Minibinder designs against an archease domain-containing protein

The target is an archease domain-containing protein from a Candidatus Rokubacteria bacterium, possibly a single domain of it.

Target sequence: MPARVRRPRVSQASDEGFRYLDVAADVGVEAWAPDLPGCFRQALRGLFSLIVPLDSVRPVETRELAAQGEPLDALLVQWLNEAIYLHDIEGFVLHDLELPEVGPARVHALLRGEAVDPTRHPRGLLVKAATFHDLALVQEPGRVTARVILDI

Starting binder sequence: MVERDVKITRKDVALLLHLLNKAATEMDVFKILDNIRKKIHKLRDEKGDNMTVDDLFEVLEEELEKVEDEELREKVYRMFEDILEKVLESR

Here is the predicted structure of the unmutated complex.
């Protein structure tokens, strides 16, 4: 009798991902990917993972998340602040997102998730804002890295 | 004209800071707004429901005193005042 095969979750690969940095009383998200859209995706995943584990969220609702601004590092901060606002007002929590469309002065993505449910979603951190403190966006051939400090 | 003793809610602060971030287009403005946001959040933690419009302007004025560029000071002050008025009118 064959063992039941559990479908593996997509794991964080070495060529893309995110991690956290402790910065005094705040937390930083460092994200990387082979290209700019992938890096934006990982930064957003990193942000929402602080709020609620992504695996606990059902992908039953879609939300558009868009921002404008330049240069690209400021655009990333603006986009993350749109996400924080979406969570603050609508209680949206993220499962995942499609690869964002990233232009020189605008970004857009479709987010999949749901409204937060205290009975199913473990409480995470309150994220007040994405900030411009020690902001970094580094684009290299085949690798984009970003660092954004979040005010908690 | 905004009365200085009007109470400011958590949602008012969230909308104010959100609209200020959307209106800003220059790095110098972004950096000033970062400092202002951090102080506003600290005051919100300390005062809760007792926070007022006066508190917001005190933070704004304190941070703008650090800015040598007079045009930049006036730009940020007007932006803050205009957006705050819109936030208060919307509730």
């Amino acid at each position: 009798m064959p063992a039941r095969v559990r479908r593996p979750r997509v794991s964080q690969a070495s060529d893309e991902g995110f991690r956290y940095l402790d910065v005094a009383a705040d937390v930083g998200v460092e994200a990387w990917a082979p290209d700019l859209p992938g890096c934006f995706r990982q930064a957003l995943r990193g942000l929402f993972s602080l709020i609620v584990p992504l695996d606990s969220v059902r992908p039953v609702e879609t939300r558009e998340l868009a921002a404008q601004g330049e240069p690209l590092d400021a655009l990333l901060v603006q986009w993350l602040n749109e996400a924080i606002y979406l969570h603050d007002i609508e209680g949206f929590v993220l499962h995942d997102l499609e690869l964002p469309e990233v232009g020189p002065a605008r970004v857009h993505a479709l987010l999949r998730g749901e409204a937060v449910d205290p009975t199913r979603h473990p409480r995470g951190l309150l994220v007040k804002a994405a900030t411009f403190h020690d902001l970094a966006l580094v684009q290299e051939p085949g690798r984009v890295t970003a660092r954004v400090i979040l005010d908690i | 004209m905004v009365e200085r003793d009007v109470k400011i809610t958590r949602k008012d602060v969230a909308l104010l800071l959100h609209l200020l971030n959307k209106a800003a287009t220059e790095m110098d403005v972004f950096k000033i707004l970062d400092n202002i946001r951090k102080k506003i959040h600290k005051l919100r933690d300390e005062k809760g429901d007792n926070m007022t419009v006066d508190d917001l302007f005190e933070v704004l004025e304190e941070e703008l005193e650090k800015v040598e560029d007079e045009e930049l000071r006036e730009k940020v002050y007007r932006m803050f005042e205009d957006i705050l008025e819109k936030v208060l009118e919307s509730r």

Every structure and binding outcome here comes from computation, with nothing measured in the laboratory.

Design 1 makes D34E in the binder's second helix, where the aspartate rests against target loop residues T131 and F132. Predicted binding is stronger, and this design becomes the baseline. The glutamate keeps both contacts and adds a hydrogen bond to the F132 backbone, while binder R10 gains a salt bridge with target D88. The extra methylene may let the carboxylate reach the loop more comfortably.

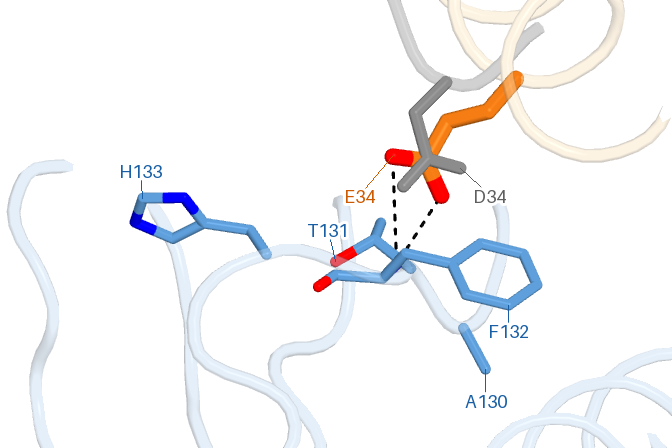
D34E near target T131 and F132, with the old side chain gray, the new one orange and target residues blue. The close-ups each come from a single predicted structure, whose polar contacts are dashed; a bond that most other predictions lack is treated as absent in the text.

Design 2 combines L15K and E34K. L15, in the first helix, only grazes target Y85, while E34 holds the target loop. The design ranks far worse, and no reliable bound arrangement emerges. Lysine cannot accept a hydrogen bond as glutamate can, a plausible cause, though L15K may contribute.

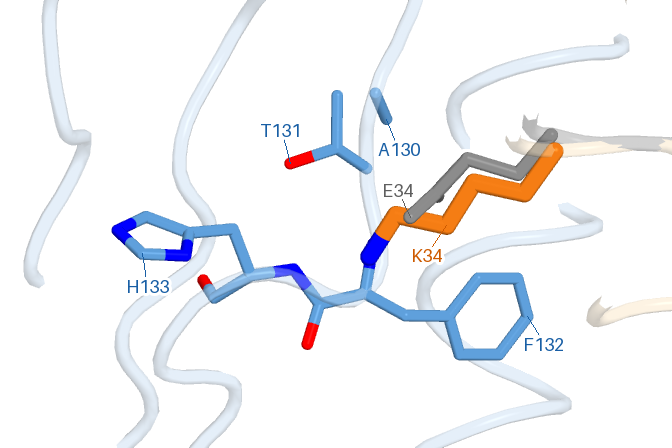
E34K laid onto the earlier design's pose, beside target T131 and F132.

Design 3 pairs R10Q with E34Q, replacing the binder's partners for target D88 and the F132 backbone. Predicted affinity is much lower, and again the binder cannot be placed with confidence. Both mutations remove a charge at the interface, and either loss could be responsible.

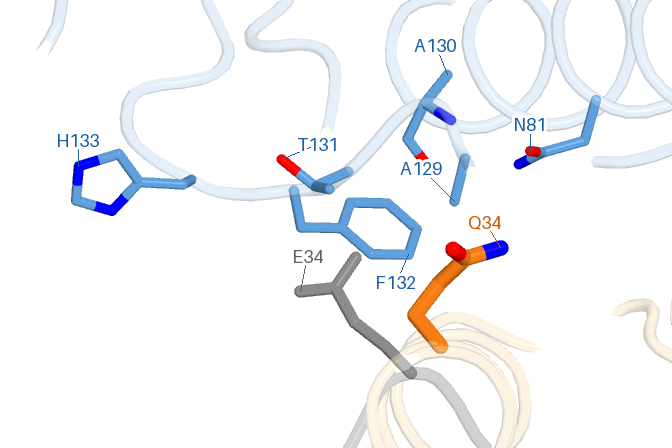
E34Q beside target A130, T131, F132 and H133.

Design 4 introduces K22R and F30L. In the baseline, K22 in the first helix makes little contact with target E82, and F30 in the second lies against target A74, Q78 and F132. The pair comes out ahead in the prediction and is carried forward. R22 forms a salt bridge with E82, perhaps helped by arginine's reach, and the smaller L30 keeps the hydrophobic contact with F132. This comparison cannot divide the credit.

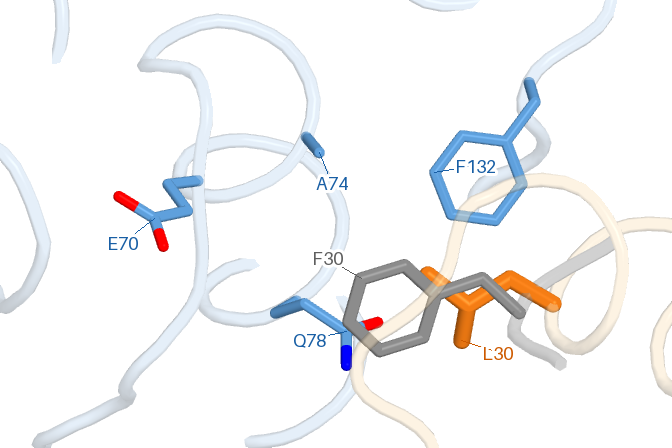
F30L among target A74, Q78 and F132.

Design 5 tests N21T in the first helix, where the asparagine hydrogen-bonds to target Q78 through both backbone and side chain. The mutation is computed to be unfavorable. Threonine retains only the backbone bond, and binder R37 stops packing against target D151. The short, branched side chain probably cannot stand in for the amide.

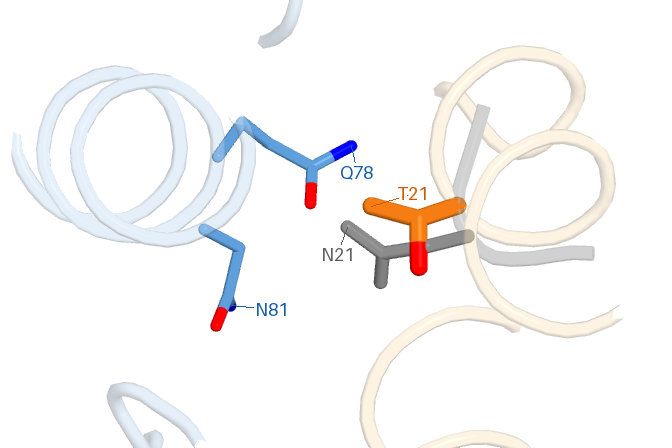
N21T near target Q78 and N81.

Design 6 carries R10I and H41F. R10 pairs with target D88, and H41, in the second helix, leans on target K128. It falls far behind in the prediction, so design 4 remains the baseline. I10 has no lasting target contact, F41 still meets K128, and binder R37 loses its packing on target D151. The missing salt bridge is a likely cost, but the phenylalanine's effect is not isolated.

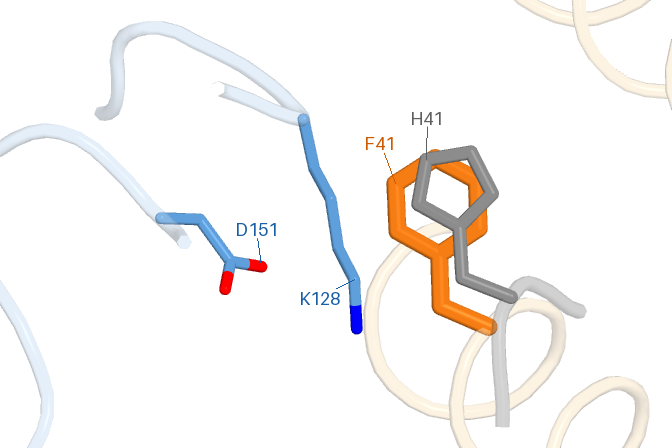
H41F near target K128 and D151.

Design 7 makes A14Y at a first-helix position that lightly brushes target Y85, D88 and I89. Predicted binding is much weaker. The tyrosine lies against D88 and binder L15 settles onto Y85, but the salt bridge from binder R10 to D88 disappears. A large ring here probably crowds that pairing.

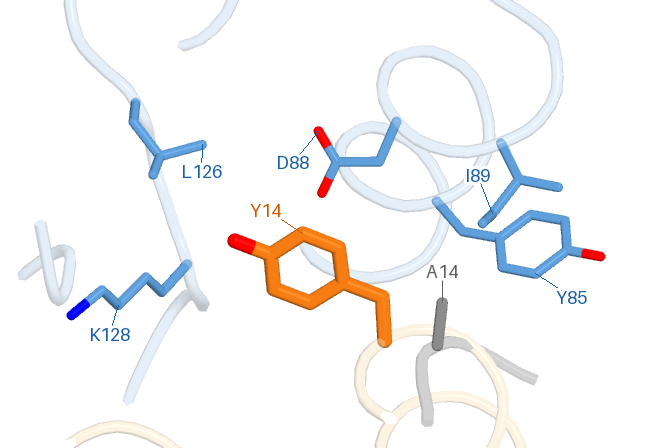
A14Y near target Y85, D88 and I89.

Design 8 joins L15W and R37Y. L15 is at the fringe of target Y85, while R37, in the second helix, contacts target A129 and D151 and forms a salt bridge with the latter. The combination is computed to be strongly unfavorable. W15 meets target I89, and binder A14, L17 and H18 gain contacts with target I89, Y85 and E82, respectively. Y37, however, gives up the arginine's contacts and only skims Y85. That loss may outweigh the gains, or the tryptophan may be too bulky.

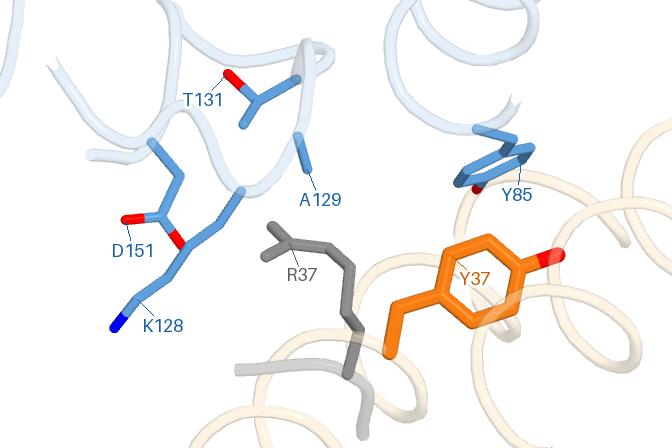
R37Y with target Y85, A129 and D151.

Design 9 applies L30F, restoring the starting residue where leucine sits against target F132. It ranks far worse than the baseline. The phenylalanine touches both F132 and target Q78, so the contacts do not explain the drop. Because this mutation stands alone, it does show that the prediction prefers leucine in this background, possibly for its size and shape.

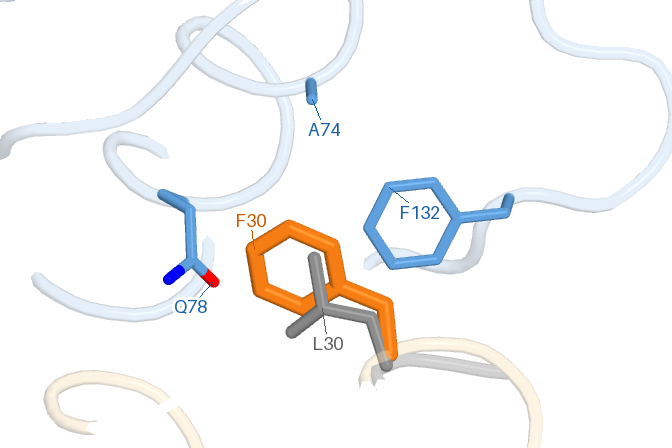
L30F among target A74, Q78 and F132.

Design 10 combines A24Y and E34M. A24, in the loop after the first helix, hardly reaches target Q78, and E34 lies on target T131 and F132. Predicted affinity drops sharply. Y24 remains marginal, while M34 shifts to target A130 and T131 without the hydrogen bond to F132. Binder R37 lets go of target D151, and binder A14, T25 and M27 pick up target I89, G69 and P71, respectively. The added packing seems a poor substitute for the polar contacts, though neither mutation is tested alone.

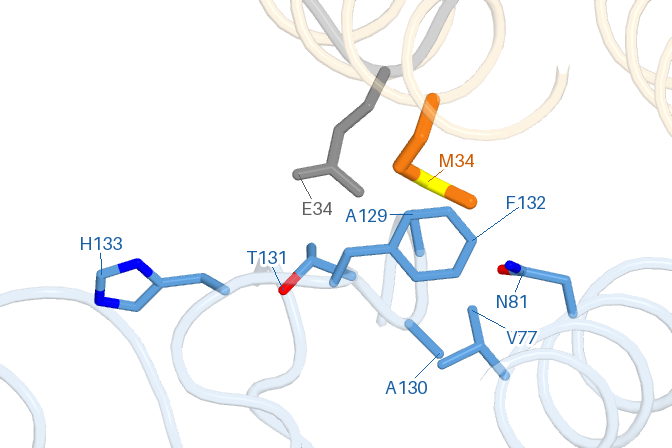
E34M beside target A130, T131 and F132.

Design 11 makes R22K and E34D, shortening the binder's partners for target E82 and the F132 loop. It comes out far behind in the prediction. Both residues keep their interactions, including the salt bridge and the backbone hydrogen bond, and binder M27 gains target P71. However, binder R10 loses its bridge to target D88, and binder R37 its packing on target D151. The shorter side chains may hold their partners only by shifting the binder at a cost elsewhere.

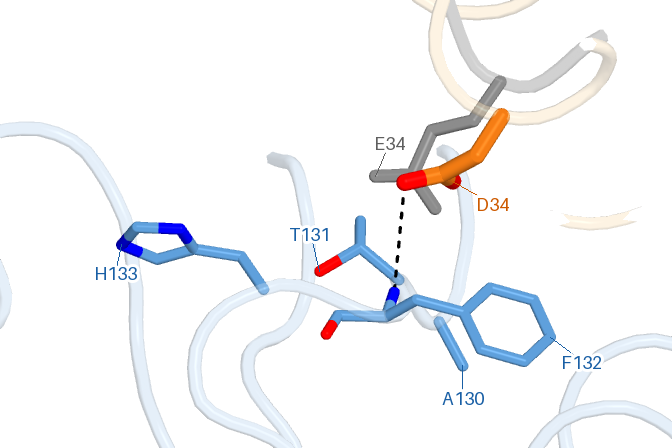
E34D beside target T131 and F132.

Design 12 introduces H18R and L43V. H18, in the first helix, rests on target Y85, and L43, in the second, has no consistent target contact. The design ranks better in the prediction and replaces design 4 as the baseline. R18 spans target Y85 and I89 and forms a salt bridge with target E90. Binder A14 and L17 now meet I89 and Y85, respectively, and binder N21 adds a hydrogen bond to the target Q78 backbone, although binder R37 releases target D151. Arginine plausibly suits this spot because its long stem covers hydrophobic surface while its tip reaches an acid. V43 stays off the interface, but an indirect effect is possible.

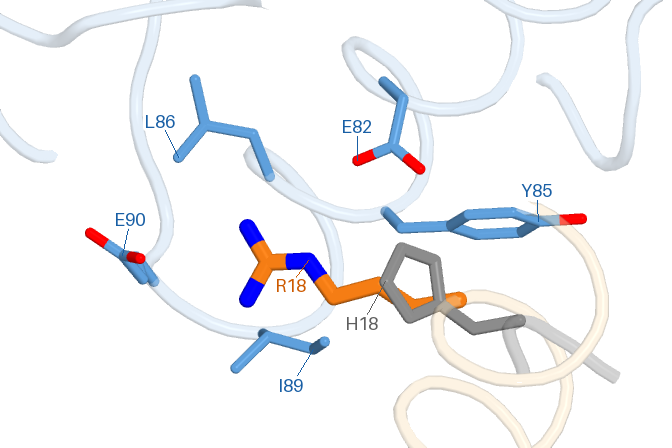
H18R near target Y85, I89 and E90.

Design 13 pairs A14T with N21Q. A14 touches target I89, while N21 hydrogen-bonds to target Q78 and E82 and lies against Q78 and Y85. Predicted binding is weaker. T14 contacts target Y85, D88 and I89, but Q21 keeps only Q78. Binder R18 loses its salt bridge with target E90, and binder R22 its packing on E82. Either larger side chain could be nudging the helix out of position.

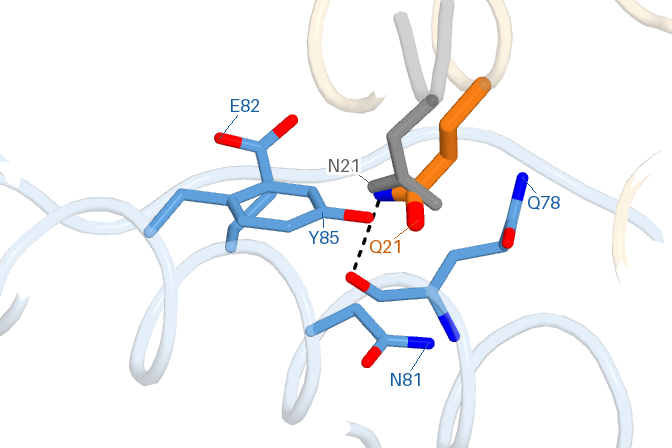
N21Q among target Q78, N81, E82 and Y85.

Design 14 carries L17N and R18V. Both original residues cover target Y85, and R18 also reaches target I89 and E90. The computed result is highly unfavorable. N17 no longer holds the target, V18 retains only Y85, and binder N21 loses its contacts with target E82, Y85 and the Q78 backbone. Losing both hydrophobic cover and a salt bridge probably loosens this stretch of helix.

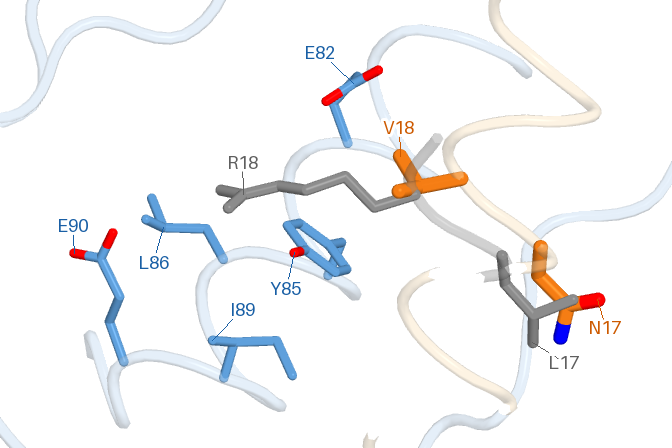
R18V and L17N near target Y85, I89 and E90.

Design 15 makes V6S and L15R. V6 sits in a binder loop without sustained target contact, and L15 now lies against target I89. Predicted affinity is higher, and both mutations are kept. S6 stays clear of the target, and R15 packs against I89 as leucine did. The contacts offer no explanation for the gain, which could come from either mutation.

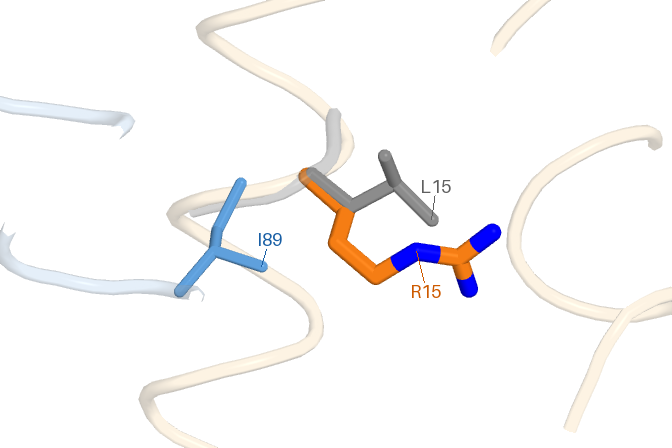
L15R beside target I89.

Design 15 is the best overall and ranks far better than the starting binder, with a confidently predicted interface. It carries V6S, L15R, H18R, K22R, F30L, D34E and L43V.

Final binder sequence: MVERDSKITRKDVARLLRLLNRAATEMDVLKILENIRKKIHKVRDEKGDNMTVDDLFEVLEEELEKVEDEELREKVYRMFEDILEKVLESR

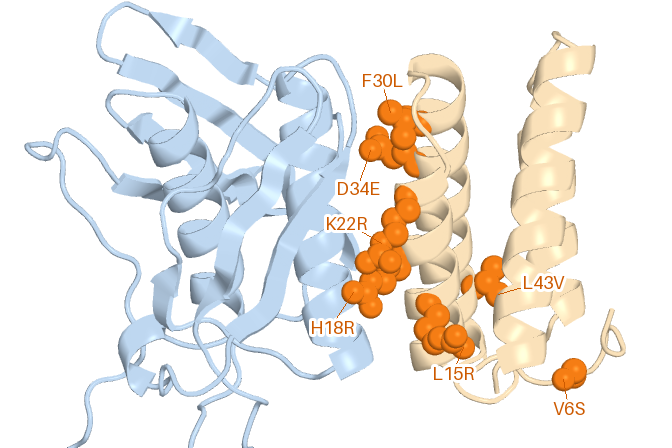
The final complex, with the target pale blue, the binder pale orange and side chains that differ from the start as orange spheres.

The predictions favor a first helix that covers target Y85 and I89 and pairs with the acids nearby. On the binder, that means a small alanine at 14, leucine at 17, and arginines at 18 and 22 for target E90 and E82. Asparagine at 21 bonds to target Q78 and E82, and arginine at 15 fits beside target I89, though its benefit is not isolated.

On the binder's second helix, the predictions favor leucine at 30 alongside M27 against target F132, and glutamate at 34 to hydrogen-bond to that residue's backbone. Binder R37 rests on target A129, while binder H41 and D45 engage target K128, the aspartate through a salt bridge.

The clearest things to avoid are tyrosine at binder position 14, threonine at 21 and phenylalanine at 30, each computed to be unfavorable on its own. Designs that replace binder R10, E34 or R37, or L17 and R18 together, also rank far worse, although always with two mutations at once. Extra packing does not rescue the predicted binding in designs that give up key polar contacts.